# Design review: a nanobody against a Sphingobium virion structural protein

The target was a virion structural protein from Sphingobium, possibly a single domain of it: MSFGAIINHPDGSRQFDTDHPALCLRGKGTLNQANSYQETPPGMGGYYLYAKFSYTGIAPMIAIRPNSCNAGMVKMNRTGNTFEYIFRLFRFSAGWSVQYWVFDLPTAPTSLVGTGDALVFWNDAGQVTFDSRFPPMKMVSSILPGKTYAVVPGTGAAYRETVETDVDSLGNPIVIWRTEDGGFERDGETIAPRLYDTFDHYYSPNDIVFTPSFFYVDVTNV

The starting binder was a 124-residue nanobody: QVQLVESGGGLVQAGGSLKVSCAASGRTFSKYTMAWFRQAPGKEREFVSGIDRRGYTYYADSVKGRFTISRDNTKNTVSLQMDSLKPEDTAVYYCAATTNSTGRYDDPGEYDYWGQGTQVTVSS

Predicted complex (target, then binder):
Amino acid sequence: MSFGAIINHPDGSRQFDTDHPALCLRGKGTLNQANSYQETPPGMGGYYLYAKFSYTGIAPMIAIRPNSCNAGMVKMNRTGNTFEYIFRLFRFSAGWSVQYWVFDLPTAPTSLVGTGDALVFWNDAGQVTFDSRFPPMKMVSSILPGKTYAVVPGTGAAYRETVETDVDSLGNPIVIWRTEDGGFERDGETIAPRLYDTFDHYYSPNDIVFTPSFFYVDVTNV
Amino acid sequence: QVQLVESGGGLVQAGGSLKVSCAASGRTFSKYTMAWFRQAPGKEREFVSGIDRRGYTYYADSVKGRFTISRDNTKNTVSLQMDSLKPEDTAVYYCAATTNSTGRYDDPGEYDYWGQGTQVTVSS
């Protein structure tokens, strides 16, 4: 029998135990124009705005809070223990930004400075499973007034094709397929996928609809 | 192509309200993203508000909460209701349109069609 302890939140839900590490804050930052670059994806017309950051760790989960933009996590590249997260900006103002938080195992390296007095637990292998100086990831099922929220997004842009009839410059009937895609957008504390018209084409695509999964986290004072 | 004609500008006292409208003619209005820009004397044209073909709205920070954009695809119009007007809202207001709803929505260069403008003057 291994030695351990269990501590629950006041409502009886599990906060942590010594054998099952909880994700806690190990990184944060902001993407904005300074982190951005333009690129034309293979087989697509036009230039698209992207932004990225890298994080070195173990099993990170990324939460985002968009400001004056629509942004989706379109790719994650991993080289060893370094994770590169690539976001596409689908619609944005000049002053756009995306705040982000990285939650990871308590043993993951961090340049953040912990706050408050330390209460630290270890498992039987000597690995840290809890450190009170770093905020835990607080998943929530609903948003409340006076709190600040972010979402943990699934990978991939939201995507939809619709078919319309139109006329060409000579008045002849034509059929067009209207591509819509998008990422996450914030209105107040509501953060959800939102689609925008991006491309028209004259041939039916194979895929019709995709929406990434996501959940909310409370990042108040984080 | 689409032709855009603004109307409803005028003189109004600070704290008052005014509605400007943009009538579109030509091909399918419903496929355009519509926006209002404004230009005060000696200043660059700046974004005020936009609305895409699905009805999603965008506002510059300086007007959010005071201005409301709406569209009526049956009448081929886009409107901007301007409440709690301030002297710094004085400008020529321009209606603009594009078929591309992505990218930088506050850049005038992203819009293909423009109206002639309507003058809004807010007296103190």

Residues are numbered sequentially along each chain, not by an antibody scheme. All structures and binding outcomes were computed, with nothing measured in the lab.

The site lay mostly on the target's strands. The binder's CDR3 loop ran along target Phe90 to Ala94, pairing backbone to backbone with Phe90 and Phe92. Its CDR2 loop faced a patch of mixed charge, where target Arg160, Arg178 and Arg194 lay among Glu164, Glu180 and Asp197. Each step altered the running best, initially the starting design, and only predicted improvements were carried forward.

## Step 1: G103D

Binder Gly103, in CDR3, hydrogen-bonded through its backbone to the backbones of target Phe90 and Phe92. The binder carrying G103D was predicted to underperform the running best in binding the target, and the change was dropped. No reliable pose emerged. One possibility is that a short, charged side chain was costly to bury beside these aromatic residues.

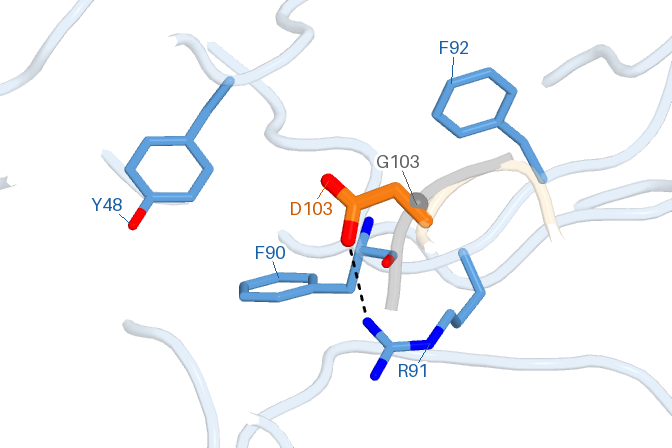
G103D, with the old residue in gray, the new side chain in orange, and target Tyr48, Phe90, Arg91 and Phe92 in blue. In every panel, a dashed line is a polar contact in that particular model; the text counts only contacts that most of the models share.

## Step 2: Y56L

In CDR2, binder Tyr56 rested against target Arg194. With Y56L swapped in, the nanobody ended up a weaker predicted binder, so tyrosine stayed. The variant could not be placed with confidence. An aromatic ring offers arginine a flat face to lie on, which branched leucine probably could not reproduce.

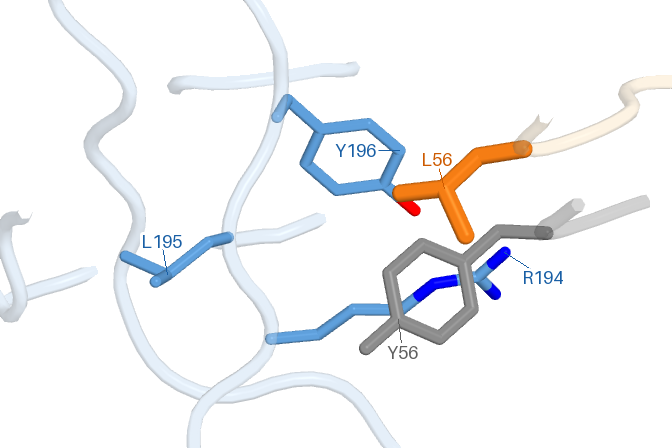
Y56L beside target Arg194, Leu195 and Tyr196.

## Step 3: R53G

Binder Arg53, in CDR2, formed a salt bridge with target Asp197 but also pressed against the like-charged Arg178. The R53G mutation spared predicted affinity for the target, and the running best stood. Glycine made almost no contact with either residue, so the lost attraction may have been offset by relief from repulsion.

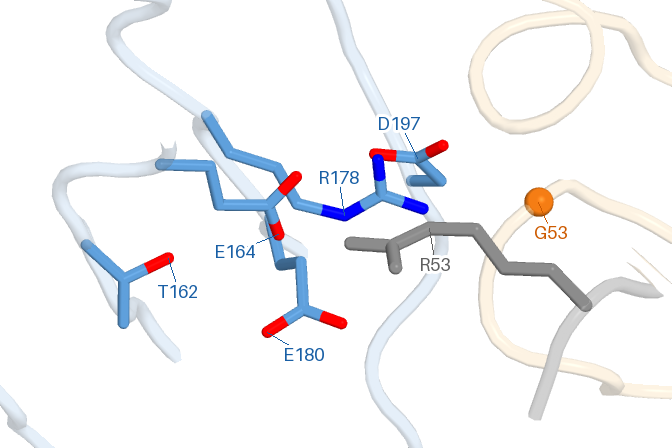
R53G with target Glu164, Arg178, Glu180 and Asp197.

## Step 4: T102N

Binder Thr102, in CDR3, lay against target Thr198 and hydrogen-bonded through its backbone to Arg91. When the binder was altered by T102N, its modelled grip loosened, and the change was discarded. There was no dependable pose to inspect, but asparagine is more polar and lacks threonine's branching next to the backbone, and either difference could have mattered.

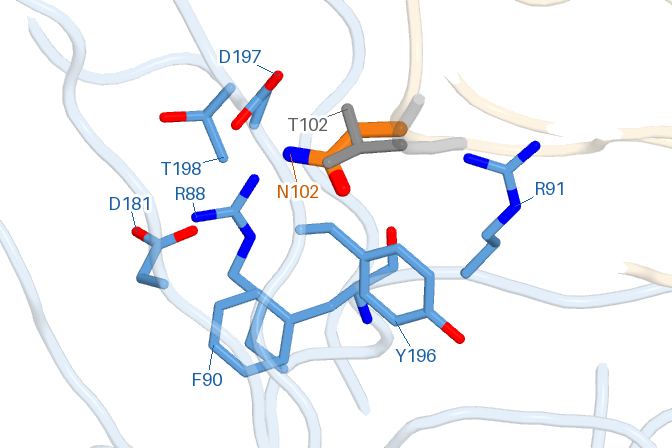
T102N among target Phe90, Arg91, Tyr196, Asp197 and Thr198.

## Step 5: Y58V/Y105S/Y111L

Binder Tyr58, in CDR2, hydrogen-bonded to target Arg91 and lay against it and Tyr196. In CDR3, Tyr105 covered target Arg91, Phe92 and Ser93 and paired with the Phe92 backbone, while binder Tyr111 only grazed Arg91.

For the Y58V/Y105S/Y111L variant, predicted affinity fell far below that of the running best, and it was rejected. No trustworthy pose remained. Stripping the rings from around target Arg91 is a plausible cause, though the changes were not separated.

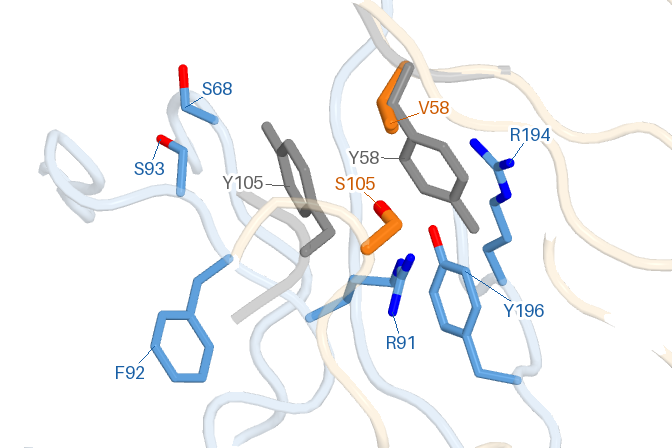
Y105S and Y58V laid onto the earlier design's pose, with target Arg91, Phe92, Ser93 and Tyr196.

## Step 6: S101L

Binder Ser101, in CDR3, hydrogen-bonded to the backbone of target Asp197 and, through its own backbone, to Arg91. The binder carrying S101L roughly matched the running best in predicted binding and was not adopted.

Leucine found no consistent partner, and the pose shifted. Binder Asp52 gained a salt bridge with target Arg91, and binder Thr102 met target Tyr48. Meanwhile binder Tyr58 lost its bond to Arg91 and its contact with Tyr196, and Gly103 came unpaired from target Phe92. These gains and losses may have cancelled.

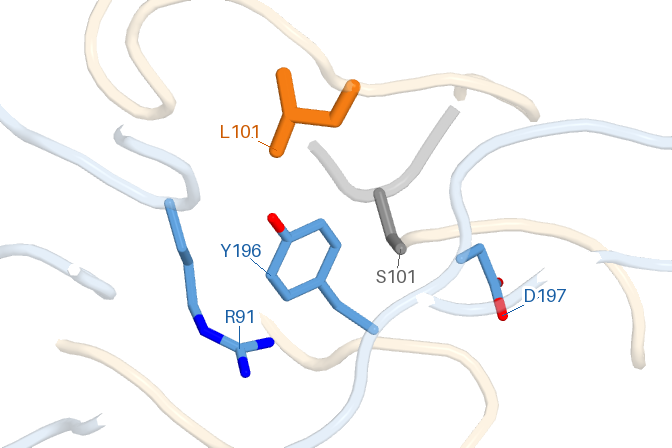
S101L near target Arg91, Tyr196 and Asp197.

## Step 7: Y56W

This change returned to binder Tyr56 and its contact with target Arg194. Swapping in Y56W left the nanobody predicted to bind much like the running best, which kept its tyrosine. Tryptophan leaned on the same arginine. Together with the leucine result, this suggests that an aromatic face mattered here and that a larger one added little.

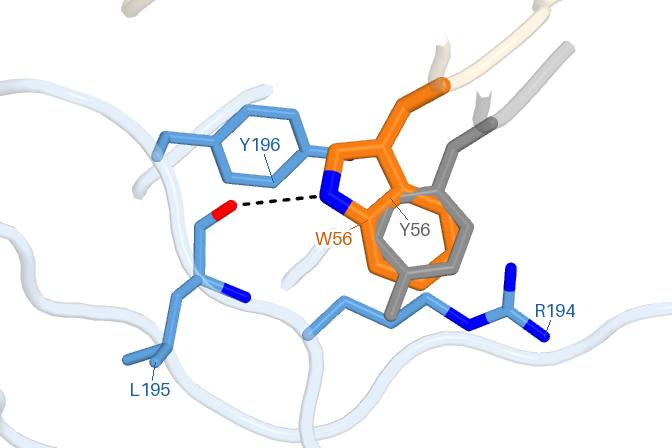
Y56W beside target Arg194, Leu195 and Tyr196.

## Step 8: Y58D/T102R/Y105Q

Binder Tyr58, Thr102 and Tyr105 all contacted target Arg91, and also touched Tyr196, Thr198 and Phe92 respectively. The Y58D/T102R/Y105Q mutations compromised predicted affinity and were set aside. The pose was uncertain. Lost aromatic packing or a new positive charge near target Arg91 could each have contributed.

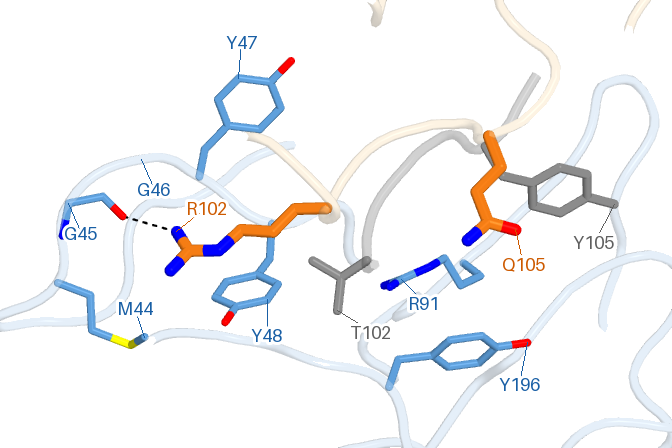
T102R and Y105Q with target Tyr47, Tyr48, Arg91 and Tyr196.

## Step 9: R27D/Y58V/Y105V

Binder Arg27, in CDR1, hydrogen-bonded to the backbone of target Asp168, while binder Tyr58 and Tyr105 both lay against target Arg91. Altering the binder by R27D/Y58V/Y105V greatly loosened its predicted grip, and nothing was kept. The complex could not be modelled reliably. Removal of the same tyrosines as in step 5 suggests a shared cause, although an acid near target Asp168 may also have hurt.

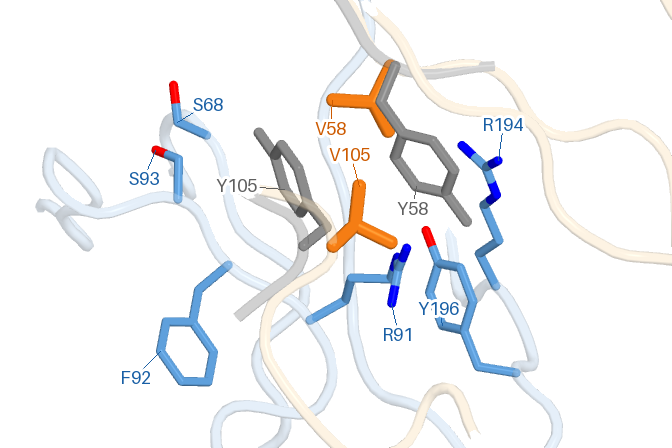
Y105V and Y58V laid onto the earlier design's pose, with target Arg91, Phe92, Ser93 and Tyr196.

## Step 10: R54Y

Binder Arg54, in CDR2, formed a salt bridge with target Glu180 close to the positive Arg160. For the R54Y variant, predicted affinity stayed about level with the running best, so arginine remained. Tyrosine hydrogen-bonded to Glu180, binder Thr102 gained contact with target Tyr196, and binder Arg53 no longer packed against Asp197. A neutral donor may have traded some attraction for less repulsion.

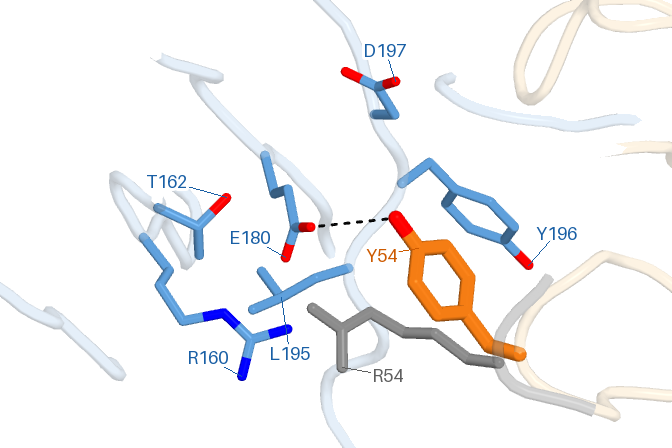
R54Y with target Arg160, Glu180, Tyr196 and Asp197.

## Step 11: T102V

Binder Thr102 still touched target Thr198 and bonded through its backbone to Arg91. The binder carrying T102V outperformed the running best in predicted binding and replaced it.

Valine kept the backbone bond but not the Thr198 contact. Binder Lys31 gained a hydrogen bond to the backbone of target Val167, and binder Ser101 now bonded to Arg91 through its side chain instead of its backbone. These contacts do not clearly explain the gain. Since asparagine did worse, the position may have favored threonine's branched shape without its polarity.

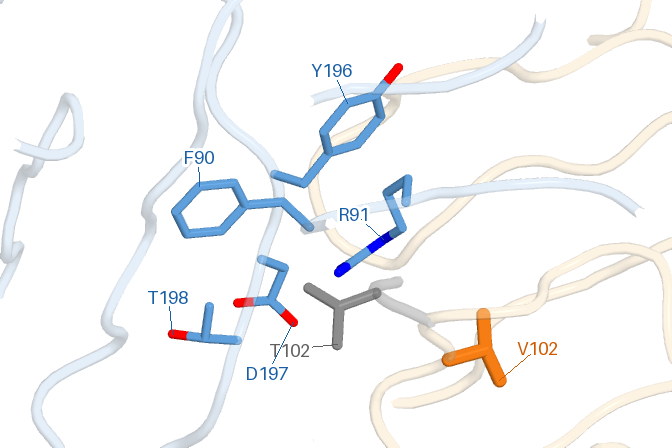
T102V among target Phe90, Arg91, Tyr196, Asp197 and Thr198.

## Step 12: D106R

Binder Asp106, in CDR3, sat against target Ser93 and hydrogen-bonded to the backbone of Ala94. With D106R swapped in, the nanobody ended up a far weaker predicted binder, and aspartate was retained. No convincing pose was found. Arginine's side chain cannot accept a hydrogen bond from a backbone amide, and its length and charge may also have suited this target loop poorly.

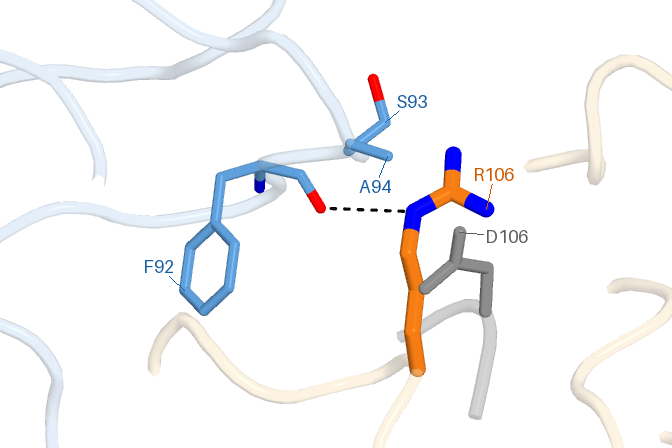
D106R beside target Phe92, Ser93 and Ala94.

## Step 13: S101Y

In the running best, binder Ser101 hydrogen-bonded to target Arg91 and the backbone of Asp197. The S101Y mutation boosted predicted affinity and was carried forward with T102V.

Tyrosine lay against target Tyr48 and hydrogen-bonded to Arg91 and the Phe90 backbone. Binder Lys31 lost its bond to Val167, and Val102 its backbone bond to Arg91. Because leucine had brought no gain, albeit before T102V, the benefit probably came from a ring with a polar tip more than from bulk alone.

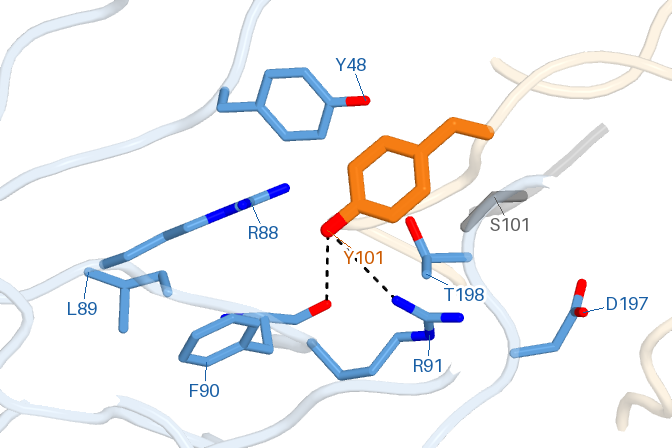
S101Y with target Tyr48, Arg88, Phe90, Arg91 and Asp197.

## Step 14: R54H/Y101S/V102G

By now binder Arg54 was modelled against target Arg178, forming salt bridges with Asp197 and Asp200. Binder Tyr101 engaged target Tyr48, Phe90 and Arg91, while Val102 only brushed Arg91. Once the binder was altered by R54H/Y101S/V102G, its computed grip loosened, and the changes were dropped.

Histidine and glycine made only glancing contacts, and serine resumed its original bonds. In a shifted pose, binder Arg53 bridged to target Glu164 and Glu180, and binder Tyr56 left Arg160 and Glu180 for Arg194. Undoing S101Y probably contributed to the loss, but its share was not isolated.

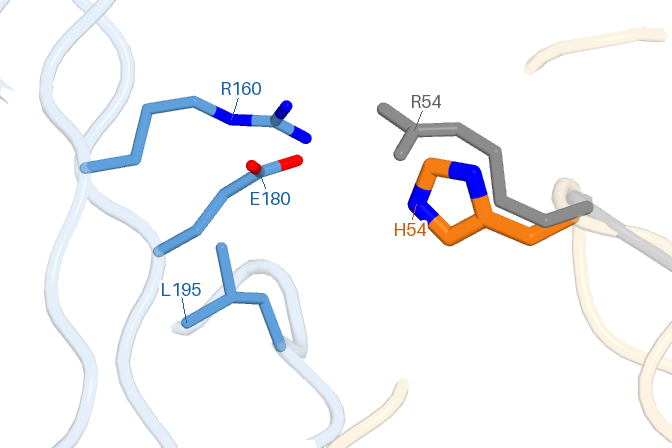
R54H, with the old binder laid onto the new pose, near target Arg160, Glu180 and Leu195.

## Step 15: V102S/R104Y/Y105R

Binder Val102 scarcely reached target Arg91, binder Arg104 lay against Phe92 and Ala94, and binder Tyr105 covered Arg91 to Ser93. For the V102S/R104Y/Y105R variant, predicted affinity fell sharply, leaving the running best in place. Its placement was unreliable. An arginine at 105 might have repelled target Arg91, though either accompanying change could also have been costly.

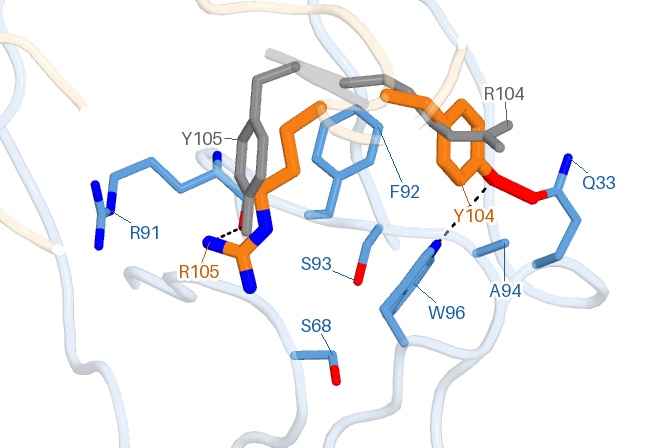
Y105R and R104Y with target Arg91, Phe92, Ser93, Ala94 and Trp96.

## Step 16: R53N/R54K/G103Q

Binder Arg53 and Arg54 both formed salt bridges with target Asp197, with Arg54 also reaching Asp200 and crowding Arg178. Binder Gly103 paired with the backbone of target Phe92. The binder carrying R53N/R54K/G103Q was predicted to outperform the running best by a wide margin, and all three changes were kept.

The pose shifted. Asn53 hydrogen-bonded to target Asp197, and Lys54 bridged Glu180 and Asp197, though near Arg160. Gln103 preserved the backbone pairing, packed against target Tyr48 and Phe92, and bonded to the Tyr47 backbone. Binder Lys31 gained a salt bridge with target Glu164, close to Arg178, and binder Tyr56 moved from Arg160 and Glu180 to Arg194.

Less positive charge in CDR2 and added packing in CDR3 may both have helped, but no single change can take the credit. Position 103 evidently had room for a side chain, which suggests that aspartate's problem in step 1 was its charge or short reach.

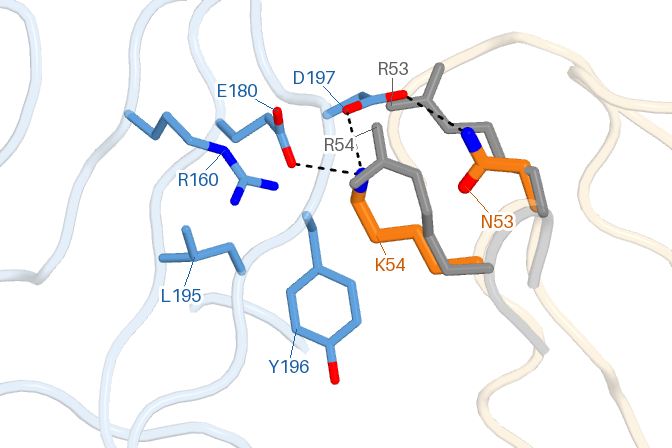
R54K and R53N, with the old binder laid onto the new pose, near target Arg160, Glu180 and Asp197.

## Step 17: N53D/K54R/Y105T

Binder Asn53 bonded to target Asp197, binder Lys54 bridged Glu180 and Asp197, and binder Tyr105 still covered Arg91 to Ser93. Swapping in N53D/K54R/Y105T gave a much weaker predicted binder, which was rejected. It had no well-defined pose. Arginine at 54 had been tolerated earlier, so an acid facing target Asp197 and the loss of the Tyr105 ring are the likelier causes.

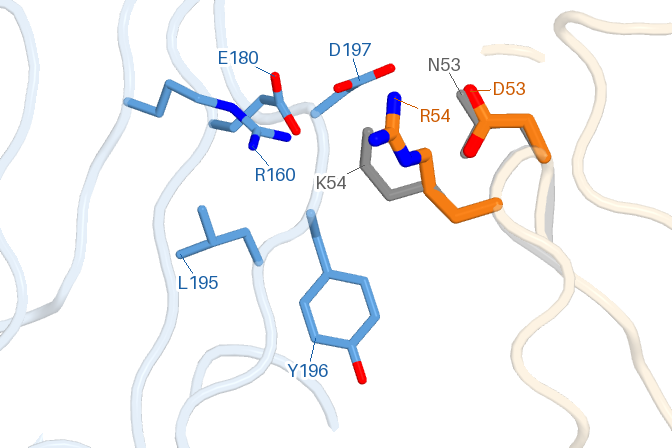
K54R and N53D laid onto the earlier design's pose, with target Arg160, Glu180 and Asp197.

## The resulting design

The overall best carried R53N/R54K/S101Y/T102V/G103Q: QVQLVESGGGLVQAGGSLKVSCAASGRTFSKYTMAWFRQAPGKEREFVSGIDNKGYTYYADSVKGRFTISRDNTKNTVSLQMDSLKPEDTAVYYCAATTNYVQRYDDPGEYDYWGQGTQVTVSS

It was predicted to bind far better than the starting design, although its modelled interface was only moderately confident.

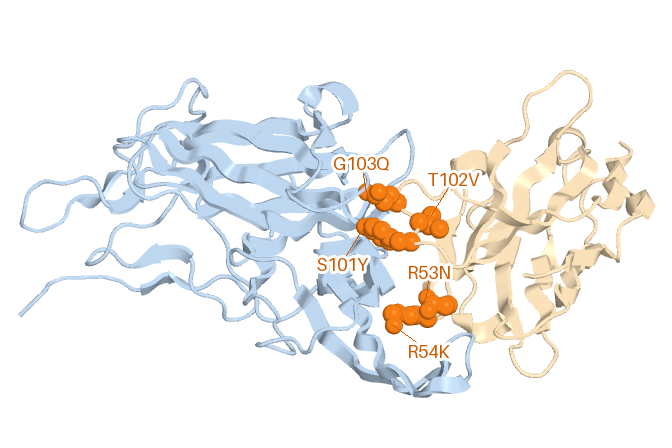
The whole final complex, with the target in pale blue, the binder in pale orange and the side chains changed by R53N/R54K/S101Y/T102V/G103Q as orange spheres.

## What this target wants from a binder

The predictions favored a CDR3 that paired with the backbone of target Phe92 and, with CDR2, surrounded Arg91. Binder Tyr58 and Tyr105 lay against that arginine, and Asp52 supplied a countercharge. The loop did best with tyrosine at 101, which ended up bonding to target Arg88 and the Phe90 backbone, a small branched nonpolar residue at 102, and aspartate at 106. Neutral glutamine at 103 reached target Tyr47 and Tyr48, although it was never tested alone.

At the charged patch, the predictions favored an aromatic residue at binder position 56 against target Arg194. Neither arginine at 53 or 54 was individually needed, and the best design used a neutral donor and a lysine there to meet target Asp197 and Glu180.

The predictions argued against leucine at binder position 56, asparagine at 102, aspartate at 103 and especially arginine at 106. Every variant that replaced Tyr58 or Tyr105 also fared worse, always alongside other changes, so keeping both rings is the cautious choice.